# Designing a minibinder against YbeY

The target is YbeY, a bacterial endoribonuclease involved in ribosomal RNA maturation.

Target sequence: MHIENALNTRNKVLLENQTNLELSQEAFELVLQIVIESEALDSESFVNLLLTNDGSIQTFNKKYLGRDELTDVISFEADMPGVPLLGDIIIDTSVADKQKANRTLIEELQELFLHGLLHLLGYDHLSAAQEAIMSKKEKKYSLLLKENS

The site spans a strand surface (target L14, E16, N48, L50, F76, D88), a helix (target S56 to Y64) and a loop (target A78 to L85). The binder, an 87-residue helical protein, meets it mainly with helices 1 and 4.

Starting binder: MKLSLSDSEYLERRYEYFYKILGVLYPDADEDEIEEVARELAEAFYNGEEVDEDFIEEAAEKFGKDPNYSTLKLWLENILAEIRERR

Predicted starting complex, target first:
């Protein structure tokens, strides 16, 4: 990791892992650092990350949105002026494991985390124009992630 | 740059944030309880003087000490720490 020393003063990904998977904190810190630098965010920006496999995302969507659909990542933008909290990202690792194809699980989780971060920043894919912008950013930052891995 | 918000608009945004967090962390909890706790958190964090580590612990215990208790506690403590640092 070429940037480990730059990341070392305080964790900015507040990771809670409610699974039995052994996952590197540093893998998610790298993703956040790329986004902070590339989007010119406050250098003290931080994010809450929950890794779960208990179906809580699907239950939330069904209960509050009236839908029973699979969701691999949910993002809640924090709107708390004066606090550099970007928001919360929740990832279902069982869904991620089923969808990872040729990636490792950690690589898939990094990509889902990146996707969630872009949503926290206001990028979306509700229209074709929005999707093109978000997809371009995802590809750019995913390449930077691979180059620094 | 965002426009300045009134006190009631800030309070409502904090309520919505806590409501969503509690809803996903405690998907089987009673909706009236979620609303009550989200409102208590929103008011406490808005006022600032009512929030300390004991308040956060009491709020997190409202739904029991399952795995999501420590997640909620951690997240609330970090928000409090950032508020204190930026004063």
């Amino acid at each position: 990791m070429h940037i480990e020393n730059a990341l070392n003063t305080r964790n900015k990904v507040l990771l809670e892992n409610q699974t039995n998977l052994e996952l590197s904190q540093e893998a998610f810190e790298l993703v956040l650092q790329i986004v902070i630098e590339s989007e010119a965010l406050d250098s003290e920006s931080f994010v809450n990350l929950l890794l779960t496999n208990d179906g809580s995302i699907q239950t939330f969507n069904k209960k509050y949105l009236g839908r029973d659909e699979l969701t691999d990542v949910i993002s809640f933008e924090a709107d708390m002026p004066g606090v550099p909290l970007l928001g919360d990202i929740i990832i279902d690792t069982s869904v991620a494991d089923k969808q990872k194809a040729n990636r490792t699980l950690i690589e898939e989780l990094q990509e889902l985390f990146l996707h969630g971060l872009l949503h926290l920043l206001g990028y979306d894919h509700l229209s074709a124009a929005q999707e093109a912008i978000m997809s371009k950013k995802e590809k750019k930052y995913s390449l930077l992630l691979k180059e620094n891995s | 740059m965002k426009l300045s918000l009134s006190d009631s608009e800030y309070l409502e945004r904090r309520y919505e944030y806590f409501y969503k967090i509690l809803g996903v962390l405690y998907p089987d909890a009673d909706e009236d309880e979620i609303e009550e706790v989200a409102r208590e958190l929103a008011e406490a964090f808005y006022n600032g003087e009512e929030v300390d580590e004991d308040f956060i612990e009491e709020a997190a215990e409202k739904f029991g000490k399952d795995p999501n208790y420590s997640t909620l506690k951690l997240w609330l403590e970090n928000i409090l720490a950032e508020i204190r640092e930026r004063r």

All structures and binding outcomes here are computed, and none has been tested experimentally. Edits always refer to the binder. Each design is built on and compared with the running best, initially the starting binder.

## Helix 1 and the end of helix 4

Q: Do Y19R, V24E and P27L make this a weaker binder of the target?

A: Yes, it is predicted to be far weaker. Originally, binder Y19 rests on target Y64, V24 on target F60 and F76, and P27 on target T59. The variant has no reliable docked structure. Burying a charge against phenylalanines is a plausible cost, but the edits cannot be separated.

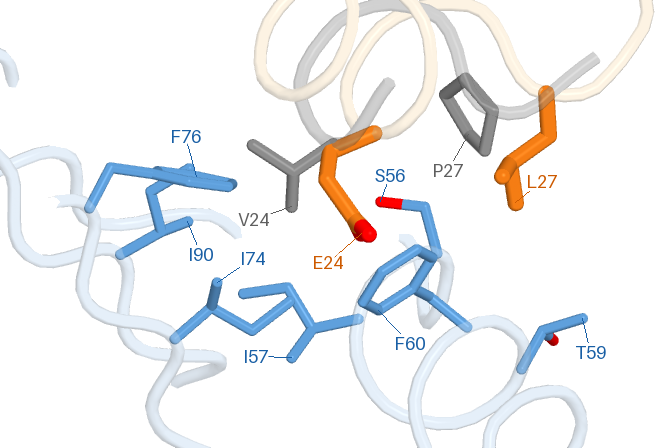
V24E and P27L near target T59, F60 and F76, with old side chains gray, new ones orange and target residues blue. Throughout, dashed lines are the polar contacts of just the one model drawn; the description keeps to bonds found in a majority of the models.

Q: Would I regret ordering Y10D with V24A, binding-wise?

A: Not really; predicted binding is about unchanged, and the starting binder stays. Binder D10 only grazes target P81, where tyrosine had packed, but A24 still meets target F60 and F76. A smaller nonpolar side chain seems acceptable on this aromatic patch.

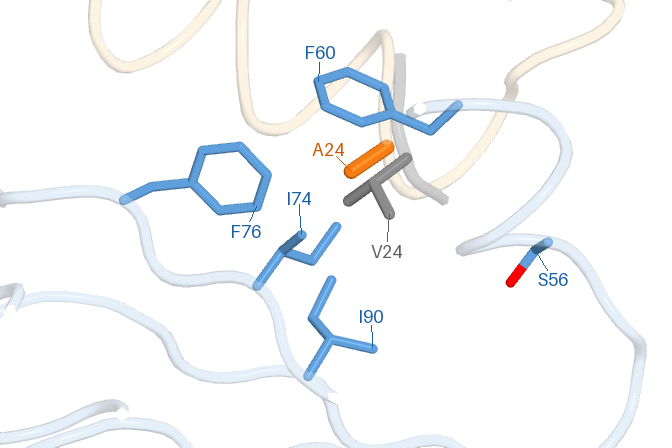
V24A beside target F60 and F76.

Q: Do G23S, W75F and R86Y make the binder stick better?

A: No, predicted binding is far worse. Binder G23 lay close to target F60 and Y64, W75 covered target N48, L50 and D88, and R86 formed salt bridges with target D42 and E44. With no dependable model of the new complex, crowding, a smaller ring and lost charge all remain possible causes.

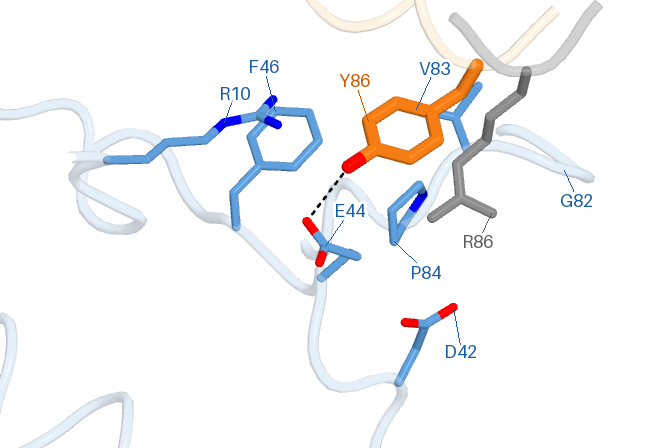
R86Y near target D42, E44 and P84.

Q: Do F18Y and R86I weaken binding?

A: Yes, the prediction is far weaker. Binder F18 packed against target M80, a greasy neighbor that may not suit an added hydroxyl. Isoleucine also cannot make the salt bridges of binder R86. The variant docks too uncertainly to show which matters.

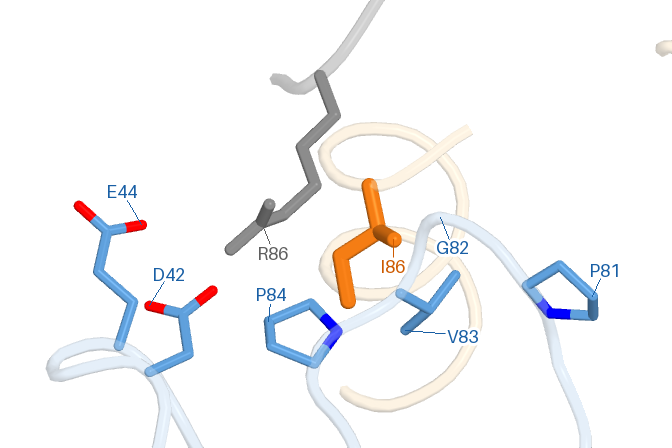
R86I near target D42, E44 and P84, laid onto the earlier design's pose.

Q: Is Y17F with E82Q an order I would regret?

A: Probably; predicted binding gets much worse, with no trustworthy pose. Binder Y17 hydrogen-bonded to target D88, and E82 paired with target R10. Phenylalanine lacks the hydroxyl and glutamine the charge, so both edits remove a polar pairing, though neither is tested alone.

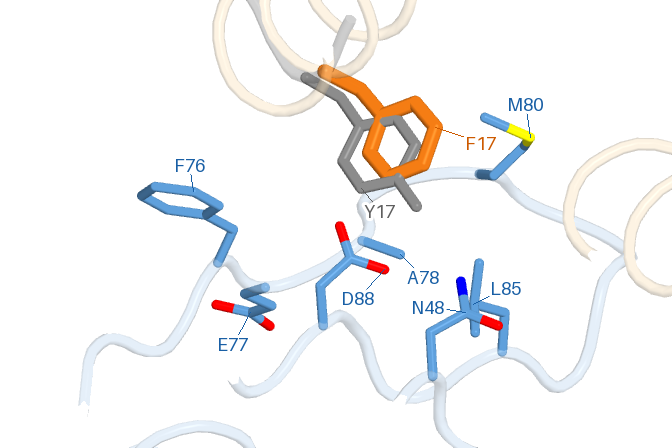
Y17F near target A78, M80 and D88, laid onto the earlier design's pose.

Q: Do R14L and D28E help the binder hold on?

A: No, they make predicted binding worse. Binder L14 lies against target M80 as arginine did, while E28 brushes target K63, where aspartate had no steady contact. These contacts do not explain the decline.

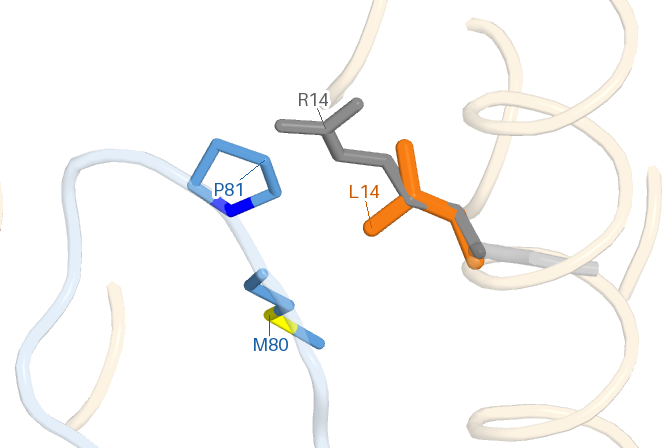
R14L beside target M80 and P81.

## Helix 4, the strands and the target loop

Q: Do W75Q and R86N make a weaker binder?

A: Yes, a far weaker one in the prediction, which finds no convincing pose. Glutamine cannot supply the broad ring that binder W75 laid over target N48, L50 and D88. Asparagine also gives up the charge of binder R86, so the cost may be shared.

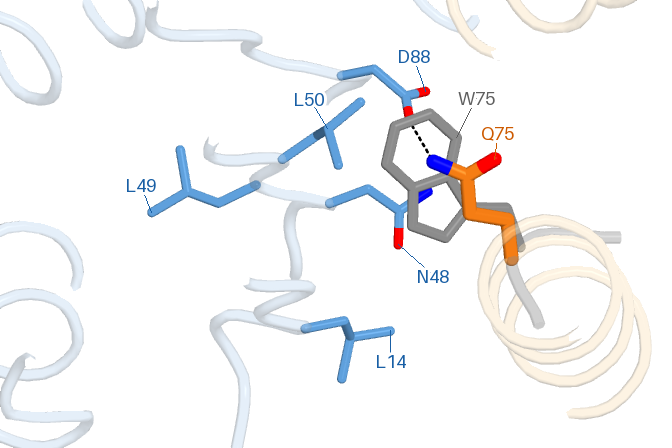
W75Q near target N48, L50 and D88.

Q: Would I regret ordering V24L, T71K and E85N?

A: Probably; modelled binding drops sharply. Binder V24 sat on target F60 and F76, T71 hydrogen-bonded to target Q18, and E85 paired with target R10. The new arrangement is unresolved, but leucine preserves the nonpolar character, so the helix 4 edits are plausible suspects.

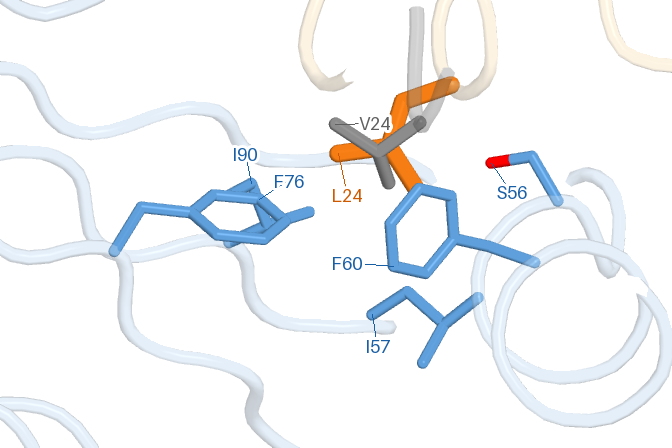
V24L beside target F60, F76 and I90.

Q: Do Y10W and I79L make the binder stick better?

A: Yes, they improve predicted binding, and this becomes the running best. Binder W10 reaches target D79 as well as P81. Binder L79 keeps target M80 but leaves L85, and binder W75 adds target L49. The wider ring may cover the loop better, or leucine may help seat helix 4.

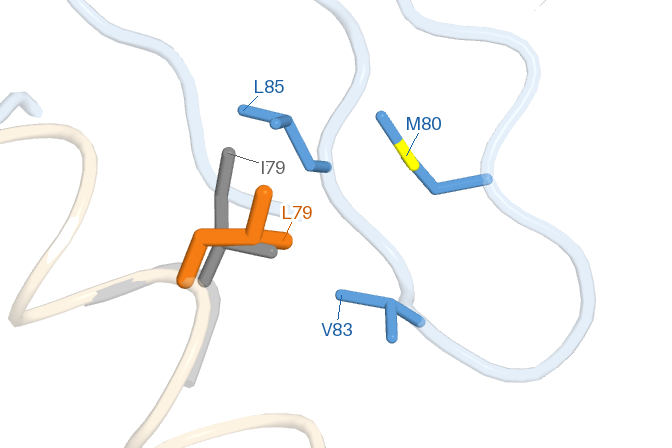
I79L near target M80, V83 and L85.

Q: Do L74M and E82D weaken the binder's hold?

A: Yes, it is predicted to be much weaker. Binder residue 74 shifts from target E16 to L14, while D82 retains the salt bridge to target R10. Hydrogen bonds from binder P67 and T71 to target Q18 and E16 disappear, suggesting that helix 4 sits less well.

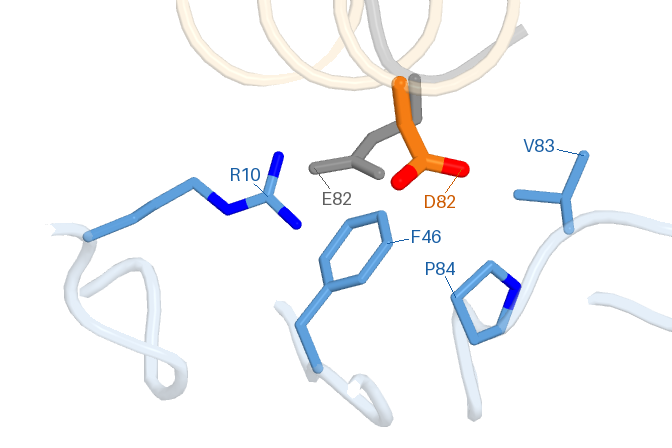
E82D near target R10, F46 and P84.

Q: Is I21L with E82L a pair I would regret ordering?

A: No, predicted binding improves, and both edits join the running best. Binder L21 has only light contact with target F76 and D88, where isoleucine had packed. Binder L82 gives up the salt bridge to target R10 and lies against target F46 and P84, while binder R86 loses its bridge to target E44. Nonpolar packing may matter more here than charge pairing, though the edits share the credit.

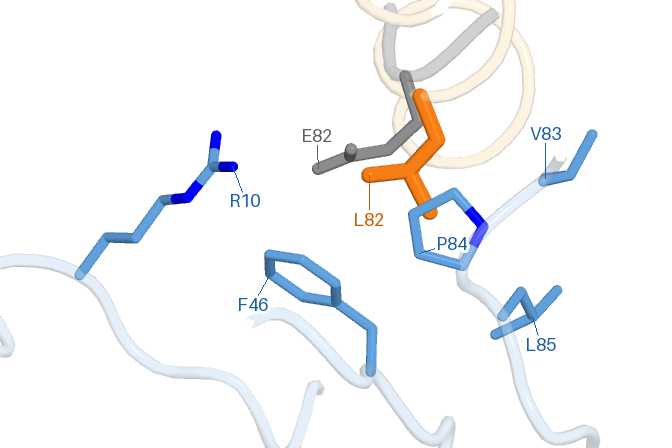
E82L near target R10, F46 and P84.

## The aromatic patch and the surrounding interface

Q: Do V24L and R86L tighten binding?

A: No, predicted binding stays roughly where it was, and neither is kept. Binder L24 meets target F60, F76 and I90 just as valine did. Binder L86 keeps target V83 but loses arginine's hydrogen bond to the target P81 backbone. Both leucines appear tolerated in this background.

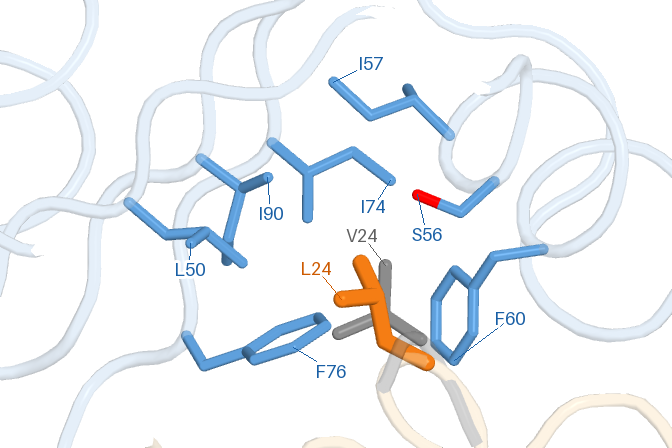
V24L among target F60, F76 and I90.

Q: Do Y19F, K20N and P67A make a weaker binder?

A: No, a stronger one by prediction, and it becomes the running best. Binder F19 stays on target Y64, and N20 on target F60 and F76. Binder A67 packs against target Q18 and makes a backbone hydrogen bond to it, where proline hardly reached. That closer fit may help, as may removing a charge beside aromatic rings; no edit is isolated.

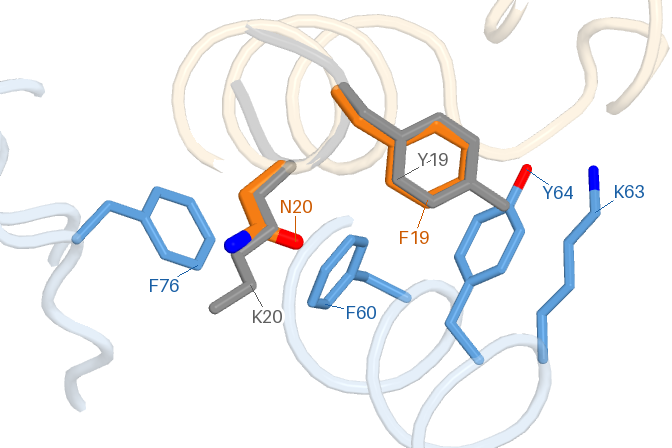
K20N and Y19F near target F60, Y64 and F76.

Q: Would I regret ordering N78K with L79W?

A: Probably; predicted binding gets far worse. Binder K78 adds target F46 to its contact with target L14, and W79 spreads from target M80 onto A78 and L85. However, binder Y17 and F18 lose target M80, and W75 loses its hydrogen bond to the target L14 backbone. The added bulk may displace better contacts.

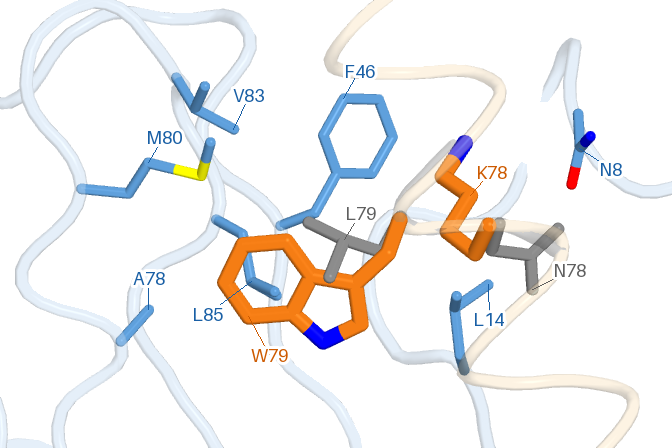
L79W and N78K near target L14, F46, M80 and L85.

Q: Do V24I and D54E make the binder stick better?

A: No, modelled binding is about the same, and the running best stands. Binder I24 keeps valine's contacts with target I57, F60, F76 and I90. Binder residue 54, in helix 3, has no steady target contact in either form. Binder A67 loses target Q18 at little apparent cost.

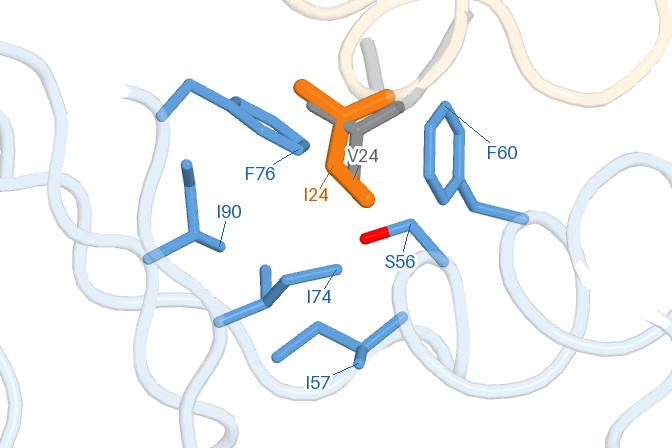
V24I among target I57, F60, F76 and I90.

Q: Do L3I, V24I and N68K weaken binding?

A: No, predicted binding is essentially unchanged, and the edits are not kept. Binder residue 3 still makes no lasting contact, while I24 also reaches target I74. Binder K68 trades asparagine's hydrogen bond to target Q18 for a salt bridge with target D54 and a hydrogen bond to target S56. The new contacts bring no clear net gain.

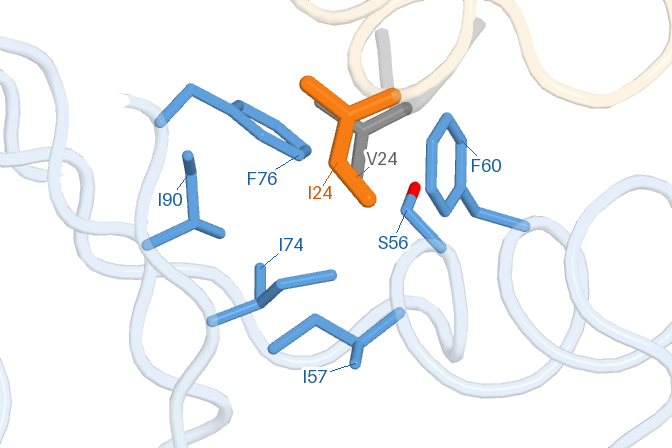
V24I near target F60, I74 and F76.

Q: Are L25F, P27Y and W75Q edits I would regret ordering?

A: Probably; predicted binding is far worse. Binder F25 now packs against target L50, which leucine only skimmed, and Y27 preserves proline's contacts. Binder Q75 hydrogen-bonds to target D88 but loses tryptophan's contacts with target L14, E16, N48, L49 and L50. That lost coverage is the likeliest cause.

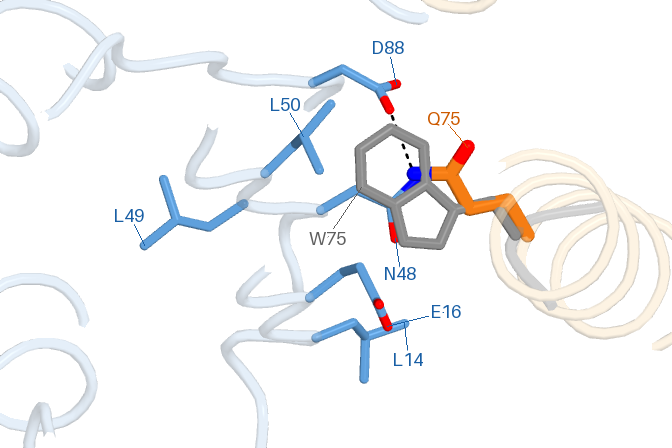
W75Q near target L14, N48, L50 and D88.

Q: Do Y17H and E31V improve the binder's grip?

A: No, predicted binding stays about level, and neither is adopted. Binder H17 loses target M80 but keeps target F76, A78 and the hydrogen bond to D88. Binder V31, in helix 2, rests on target Y64 as glutamate did. A ring that can donate a hydrogen bond may be sufficient at binder position 17.

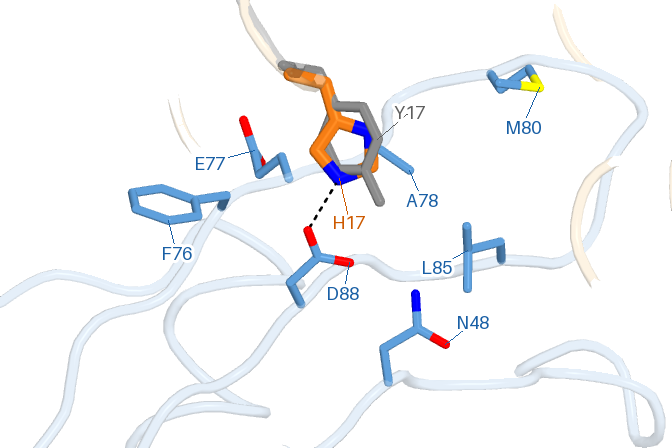
Y17H near target F76, A78, M80 and D88.

## The whole interface

The overall best design carries Y10W, Y19F, K20N, I21L, P67A, I79L and E82L. It is predicted to bind far better than the starting binder, with a confidently modelled interface.

Final binder: MKLSLSDSEWLERRYEYFFNLLGVLYPDADEDEIEEVARELAEAFYNGEEVDEDFIEEAAEKFGKDANYSTLKLWLENLLALIRERR

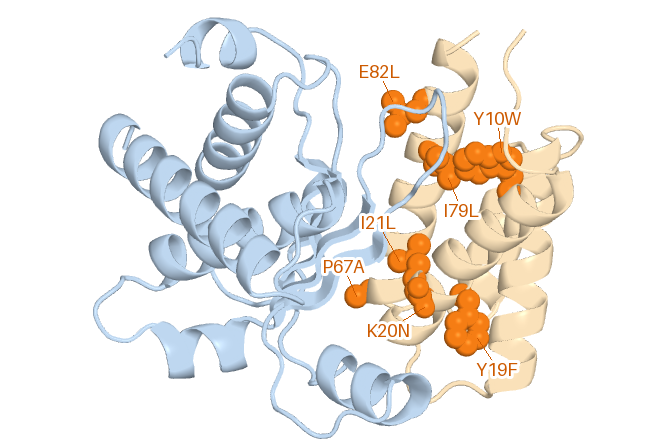
The final complex, with the target pale blue, the binder pale orange and side chains that differ from the start as orange spheres.

Because the edits came in groups, preferences at single positions are inferences. On the target's strands, the predictions favor tryptophan at binder position 75 and a hydrogen-bonding ring, tyrosine or histidine, at 17 facing target D88. Against target F60 and F76, they favor a nonpolar residue at binder position 24, with size mattering little.

Around the target loop, the favored binder has tryptophan at 10, phenylalanine at 18 and leucines at 79 and 82. It also keeps binder T71 against target E16 and Q18, and binder E85 paired with target R10.

The predictions argue against replacing binder W75, placing a charge at 24, crowding target M80 with tryptophan at 79, or using aspartate or glutamine at 82. They favor preserving the fit of both helices over simply adding contacts or salt bridges.